Side-chain recognition between a nanobody and a Pseudomonas DUF7683 domain

The target is a DUF7683 domain-containing protein from Pseudomonas, or possibly one domain of it, and the binder is a 120-residue nanobody.

Target sequence: MTVFRAGKAPLKFEIHGAPTNSDDAVFETKLPTLTTEMLMPIMDWQSEADAVHSYLLTQEQASAIERLTAIPLPKDLELYISCHC

Starting nanobody: QVQLQESGGGLVQPGGSLRLSCAASGLTSNIIIASWYRQAPGKERELVATTMRSINFAQYADSVKGRFTISRDNAKNTVSLQMNSLKPEDTAVYYCNLLIKEDGRLKEYWGQGTQVTVSS

The predicted pose of the binder on its target:
Amino acid sequence: MTVFRAGKAPLKFEIHGAPTNSDDAVFETKLPTLTTEMLMPIMDWQSEADAVHSYLLTQEQASAIERLTAIPLPKDLELYISCHC
Amino acid sequence: QVQLQESGGGLVQPGGSLRLSCAASGLTSNIIIASWYRQAPGKERELVATTMRSINFAQYADSVKGRFTISRDNAKNTVSLQMNSLKPEDTAVYYCNLLIKEDGRLKEYWGQGTQVTVSS
Repeated sequence: MTVFRAGKAPLKFEIHGAPTNSDDAVFETKLPTLTTEMLMPIMDWQSEADAVHSYLLTQEQASAIERLTAIPLPKDLELYISCHC
Repeated sequence: QVQLQESGGGLVQPGGSLRLSCAASGLTSNIIIASWYRQAPGKERELVATTMRSINFAQYADSVKGRFTISRDNAKNTVSLQMNSLKPEDTAVYYCNLLIKEDGRLKEYWGQGTQVTVSS
């Protein structure tokens, strides 16, 4: 039981993809079924506080997310996962 | 060293059943995600089913939903795929795939595959 959650809504996640050396995303997807609990072992986060940053995904992390969400992810872009607060 | 051994493949008639098993050995850490993939000749490898160790979760390709069931035995480090109502379209080599946390990083391991042939 988390007595002091402070009424925060569950975190929601999304992925953005951009070509190497570009800040312009050319791929975006929301991940409505993906939870912090699922991501914790995948991202090696130490606590929920880590979940609010943006992270460049490794190939293995992206593959894990594809398997868990059934959402295809492009292989030729740099993929970033972030919180959609 | 981590090694994966698939078993349970074979020849079966349409409408039949098979149960695939994947046993992992040499593990130094827990399996995070386990999946089954399949590849028919001349086709791209496709995801069939996925489960996680830490939560009660399963995801299936639409083509197998309702017919296949993934399960795991965390104590024995095994993952199984029960395949019912098999169709000729299910003919493929089936591969076990594990994502394992080693040294703080996810590492991917593949089995060598087991043939499933559905034919009269």

Residues are numbered sequentially, not by an antibody scheme. Every structure and outcome here is a computed view of the interface, with no experiment behind it.

The starting design sits on a largely helical surface. Its CDR1 residues I32 and I33 lie against target P41, I42, A64 and L68, while M52, I55 and F57 of CDR2 cover target M38. From CDR3, K101 pairs with target D44, and L106 rests on target I42, E60 and Q61. Target R67 lies among binder L47, T50 and L99, with a hydrogen bond to N97 and a salt bridge to E108.

1. With F57V, N97V and G104L, predicted affinity is far lower than for the starting design. F57 spans target M38 and L68, whereas valine reaches only M38. V97 cannot keep the hydrogen bond to target R67, and binder L99 also loses that arginine. Position 104 makes no lasting contact either way. Both nonpolar and polar losses may contribute.

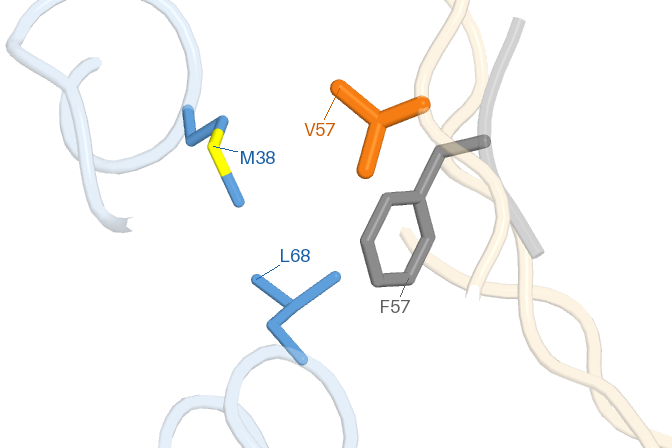
F57V beside target M38 and L68, with the old side chain gray, the new one orange and target residues blue. Each close-up shows one of several predicted models, with close polar atoms joined by dashes; the discussion ignores those that don't recur across predictions.

2. I32F is predicted to impair binding. This CDR1 side chain now touches target I42 as well as P41, but binder I33 loses I42, and binder L106 loses I42 and Q61. The ring appears to gain its contact at its neighbors' expense.

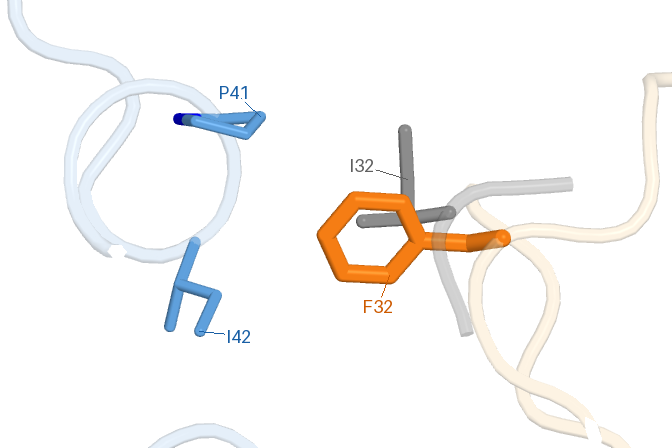
I32F with target P41 and I42.

3. The mutant combining S35Q, F57D and L99E is strongly disfavored by the calculation. No reliable placement emerges. Carboxylates replace nonpolar groups that covered target M38, L68 and A64, where burying charge would be costly, and glutamine adds bulk near target R67.

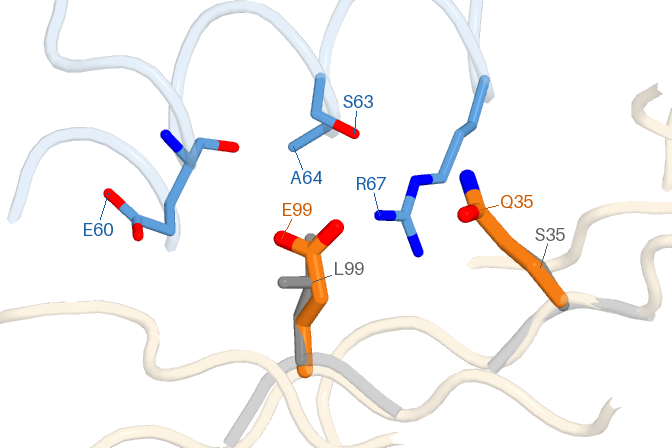
L99E and S35Q laid onto the earlier design's pose, with target E60, S63, A64 and R67.

4. N30S and I32V together are predicted to improve binding. Position 30 stays out of the interface, and V32 keeps the contact with target P41. Binder S35 gains a hydrogen bond to target R67, and K101 now also leans against target D44. A smaller side chain may let CDR1 settle, though neither substitution is tested alone. Both carry forward in the best design so far.

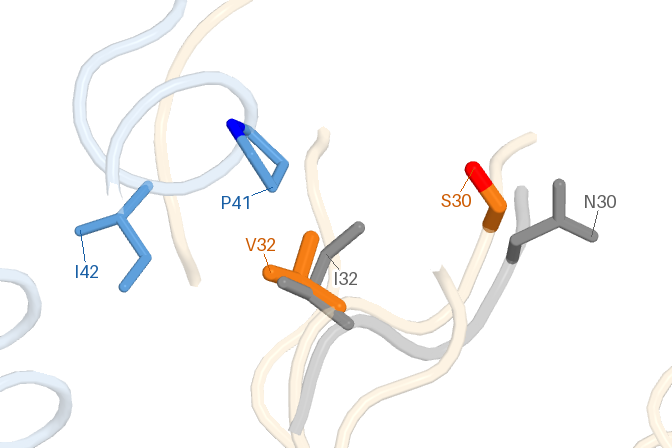
I32V and N30S with target P41 and I42.

5. Pairing I33G with L99V is predicted to be severely damaging. The complex has no dependable pose. Glycine removes the side chain that met target I42, A64 and L68, and valine shortens the one beside A64 and R67, so together they may hollow out the center of the interface.

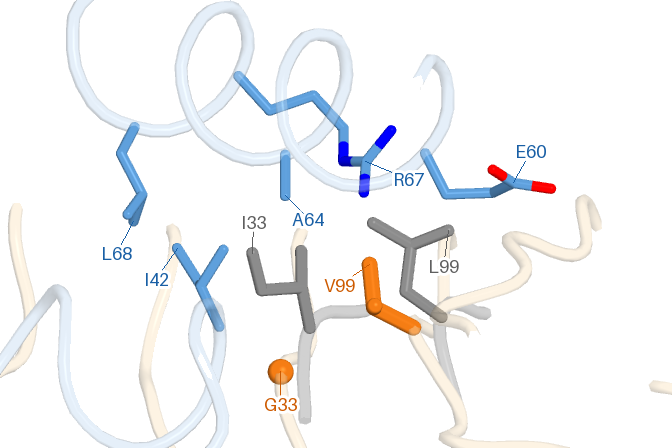
I33G and L99V with target I42, E60, A64, R67 and L68.

6. For T50L, F57G and L99K, predicted binding is greatly reduced. Again the nanobody cannot be placed with confidence. The ring over target M38 and L68 is gone, while a larger residue at 50 and a positive charge at 99 could crowd and repel target R67.

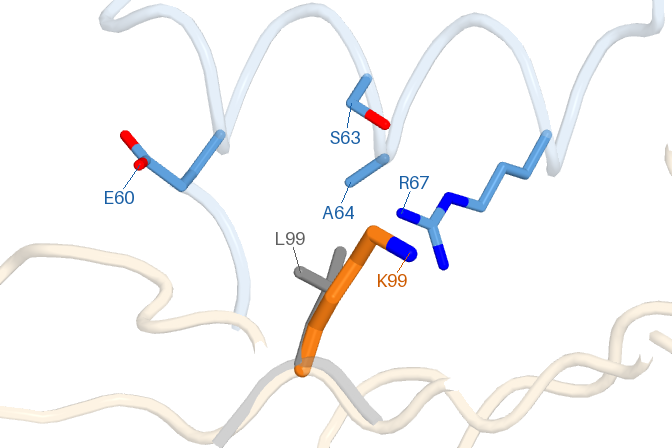
L99K laid onto the earlier design's pose, with target E60, S63, A64 and R67.

7. The calculation disfavors the CDR2 mutant S54N, I55L and Q59W. N54 gives up a faint contact, L55 still meets target E37 and M38, and W59 rests on target A70. Around target R67, binder I33 gains contact and T50 bonds to the backbone, but the S35 hydrogen bond and the contact from framework Y37 disappear. Binder K101 also fits less closely against target D44. These exchanges apparently do not balance.

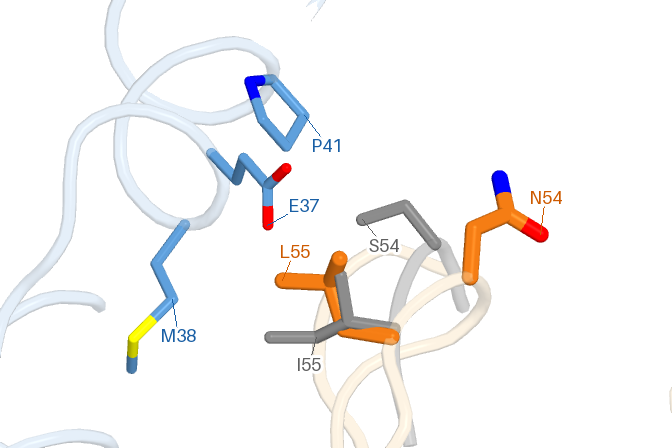
I55L and S54N with target E37, M38 and P41.

8. S54L leaves predicted binding essentially unchanged. Serine only grazes target E37 and P41, and leucine finds no regular partner, so this edge position seems to contribute little. S54 is retained.

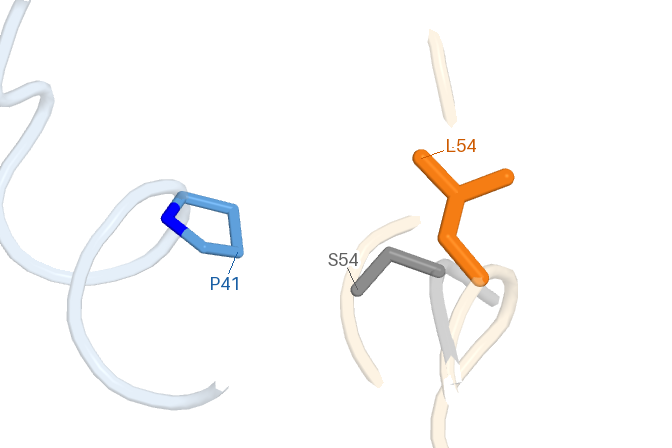
S54L near target P41.

9. With I33R and L106V, predicted affinity falls sharply. No trustworthy pose is found. Arginine would put a long, charged chain among nonpolar target I42, A64 and L68, close to positive R67. Valine also shortens the side chain that reaches target I42, E60 and Q61.

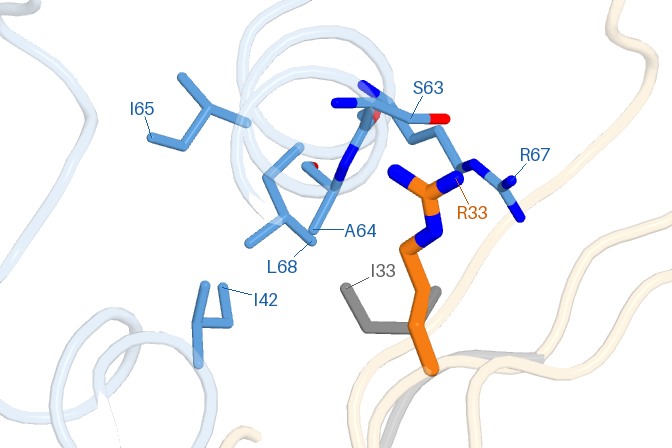
I33R laid onto the earlier design's pose, with target I42, S63, A64, I65, R67 and L68.

10. I33V is predicted to be advantageous. Isoleucine presses against target I42, A64 and L68, whereas valine only brushes A64 and R67. The lost contacts do not themselves explain the gain; perhaps removing one carbon relieves crowding while keeping the site nonpolar. V33 joins the best design so far.

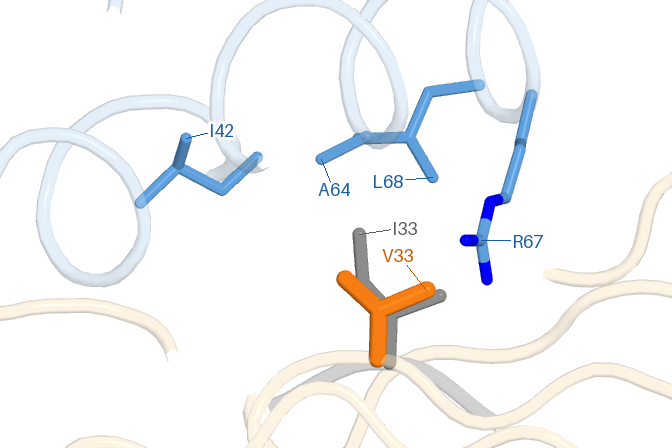
I33V with target I42, A64, R67 and L68.

11. Q59L, K101V and L106T are together predicted to impair binding greatly. V101 still touches target D44 but forfeits the salt bridge and the hydrogen bond to the backbone of P41. T106 bonds to the backbone of target I42 and keeps Q61, yet loses leucine's nonpolar fit against I42 and E60. L59 remains marginal. The new bond seems poor compensation for what CDR3 gives up.

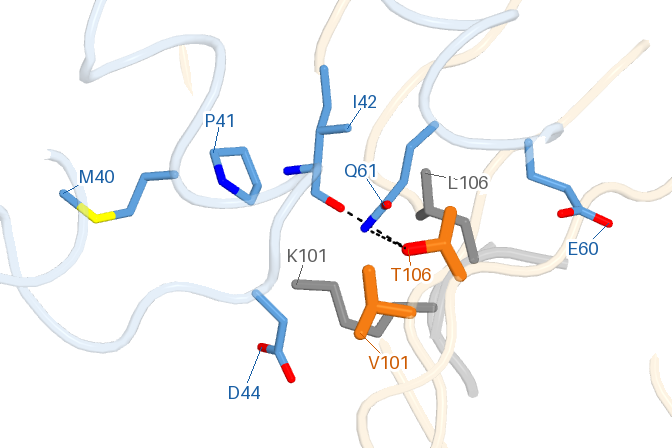
L106T and K101V with target M40, P41, I42, D44, E60 and Q61.

12. The mutant carrying V33T and L99Y has much lower predicted affinity. Its position on the target is uncertain. Threonine brings a hydroxyl into a nonpolar site, and tyrosine may be too large for leucine's place among target E60, A64 and R67.

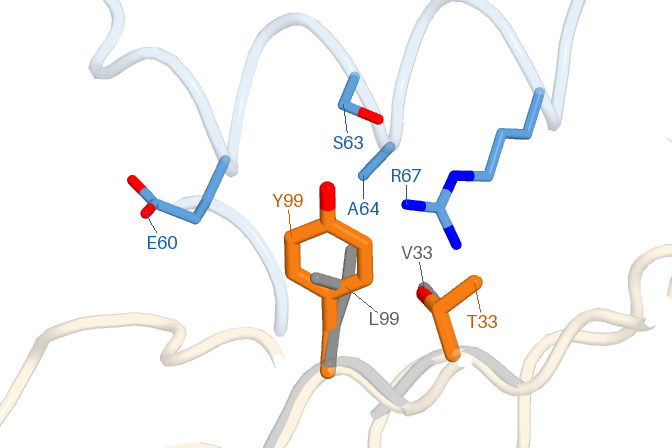
L99Y and V33T laid onto the earlier design's pose, with target E60, S63, A64 and R67.

13. I55V is predicted to be tolerated, with no clear change. Valine keeps the contacts with target E37 and M38, although binder L99 loses target E60. The shorter branched chain seems sufficient here, but I55 stays.

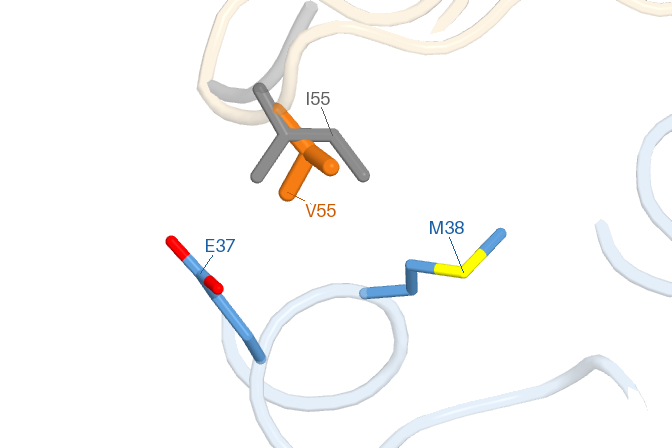
I55V with target E37 and M38.

14. Under M52E, S54T and F57M, predicted binding is much reduced. E52 loses target I42 and sets a carboxylate against M38 and L68, while M57 no longer reaches L68. Binder K101 also loses its close fit to target P41. T54 and Q59 gain hydrogen bonds to the backbone of target E37 and L68, respectively, which apparently cannot make up for poorer nonpolar coverage.

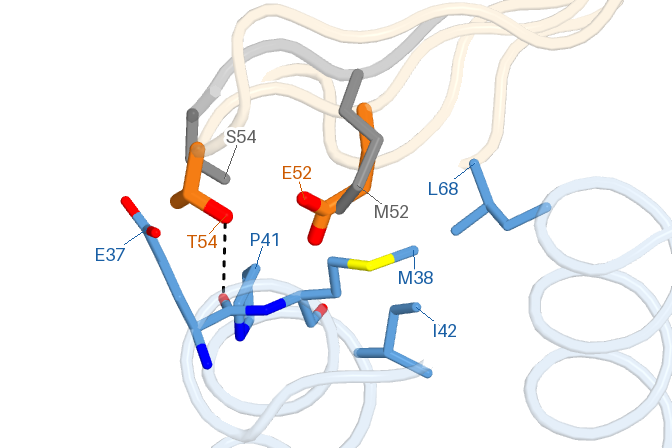
M52E and S54T with target E37, M38, P41, I42 and L68.

15. The combination A34L, K101R and D103R is favored by the calculation. Lysine's salt bridge to target D44 is lost, but R101 still lies against D44 and hydrogen bonds to the backbone of both P41 and I42. Arginine's broad head suits such carbonyls near a helix end. Binder Q59 also bonds to the backbone of target L68. L34 and R103 make no persistent contact but may act indirectly, so the credit cannot be divided. This mutant becomes the best design so far.

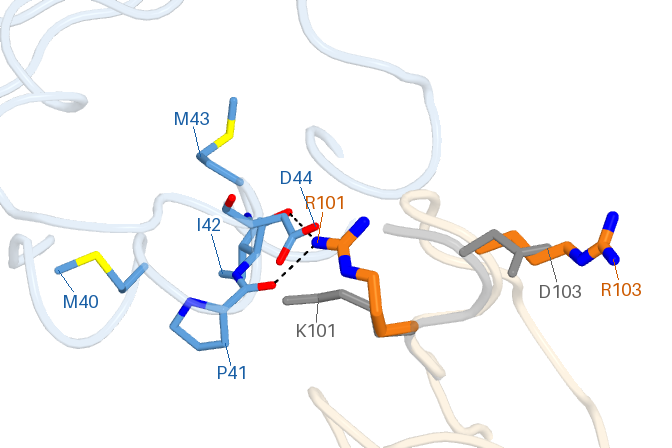
K101R and D103R with target M40, P41, I42, M43 and D44.

16. V32Y, I55N and Q59I are predicted to be very damaging. The nanobody shifts: Y32 leaves target P41 and I42, N55 leaves E37 and M38, and I59 trades its backbone bond for contact with target T33 and M38. Some new contacts form, but binder S35, Y37 and L47 lose their earlier hold on target R67. Bulk at 32 and polarity at 55 may both unsettle the pose.

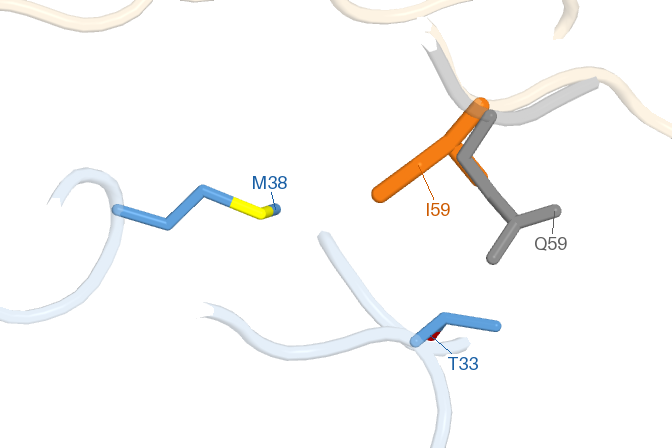
Q59I with target T33 and M38, the old binder laid onto the new pose.

17. With N97E and R101K, predicted affinity is far lower. E97 forms a salt bridge to target R67, and K101 restores one to D44 but lacks the bond to the I42 backbone. Binder S35 and Y37 lose interactions with R67, and V32 loses target I42. Since lysine served in earlier designs, E97 may be disturbing the network around R67, though it is not tested alone.

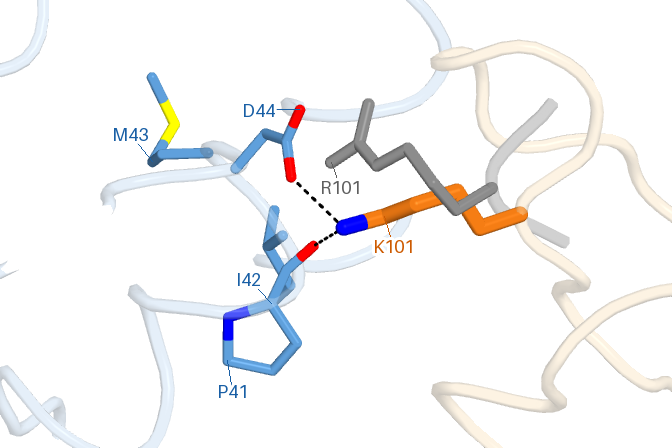
R101K with target P41, I42, M43 and D44.

18. L106F is predicted to impair binding severely. Phenylalanine meets the same target residues as leucine, I42, E60 and Q61, while binder V32 loses I42. The ring may push the surfaces apart, but the contacts explain little of so large an effect.

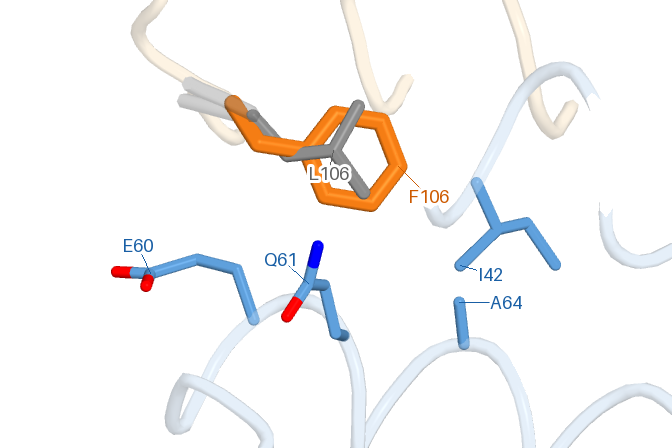
L106F with target I42, E60, Q61 and A64.

The best design overall is mutant 15, carrying N30S, I32V, I33V, A34L, K101R and D103R. Its predicted binding is far better than that of the start, and its interface is modelled with confidence.

Final nanobody: QVQLQESGGGLVQPGGSLRLSCAASGLTSSIVVLSWYRQAPGKERELVATTMRSINFAQYADSVKGRFTISRDNAKNTVSLQMNSLKPEDTAVYYCNLLIRERGRLKEYWGQGTQVTVSS

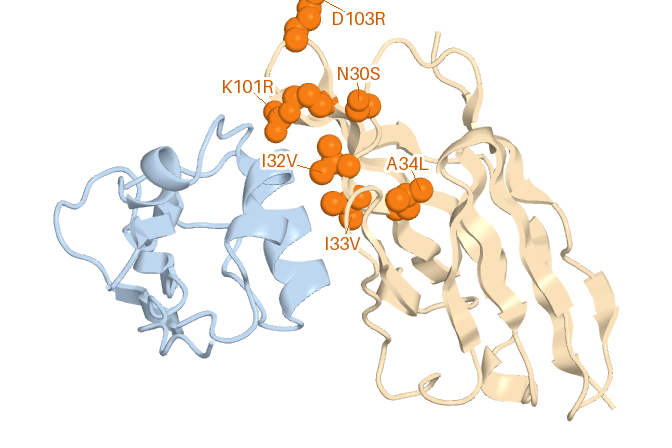
The final complex, with the target pale blue, the binder pale orange and side chains that differ from the start as orange spheres.

The predictions favor a binder that encloses target R67, with hydrogen bonds from S35, Y37 and N97, a salt bridge from E108, and close contact from L47, T50 and L99. The nonpolar surface of target M38, P41, I42, A64 and L68 is best served by compact valines at binder 32 and 33, with M52, F57 and isoleucine or valine at 55. In CDR3 they favor leucines at 99 and 106, and a long basic side chain at 101, arginine in the best design, to reach the target backbone beside D44. Q59 adds a backbone bond at the rim, while position 54 appears permissive.

They disfavor aromatic rings at binder 32 and 106. Charge at 33, 52, 57 or 99, replacement of N97, and loss of F57 or L99 also accompany poorer predicted binding, though only in combined mutants. On this target, an added hydrogen bond or salt bridge does not appear worth disturbing the fit around I42 and R67.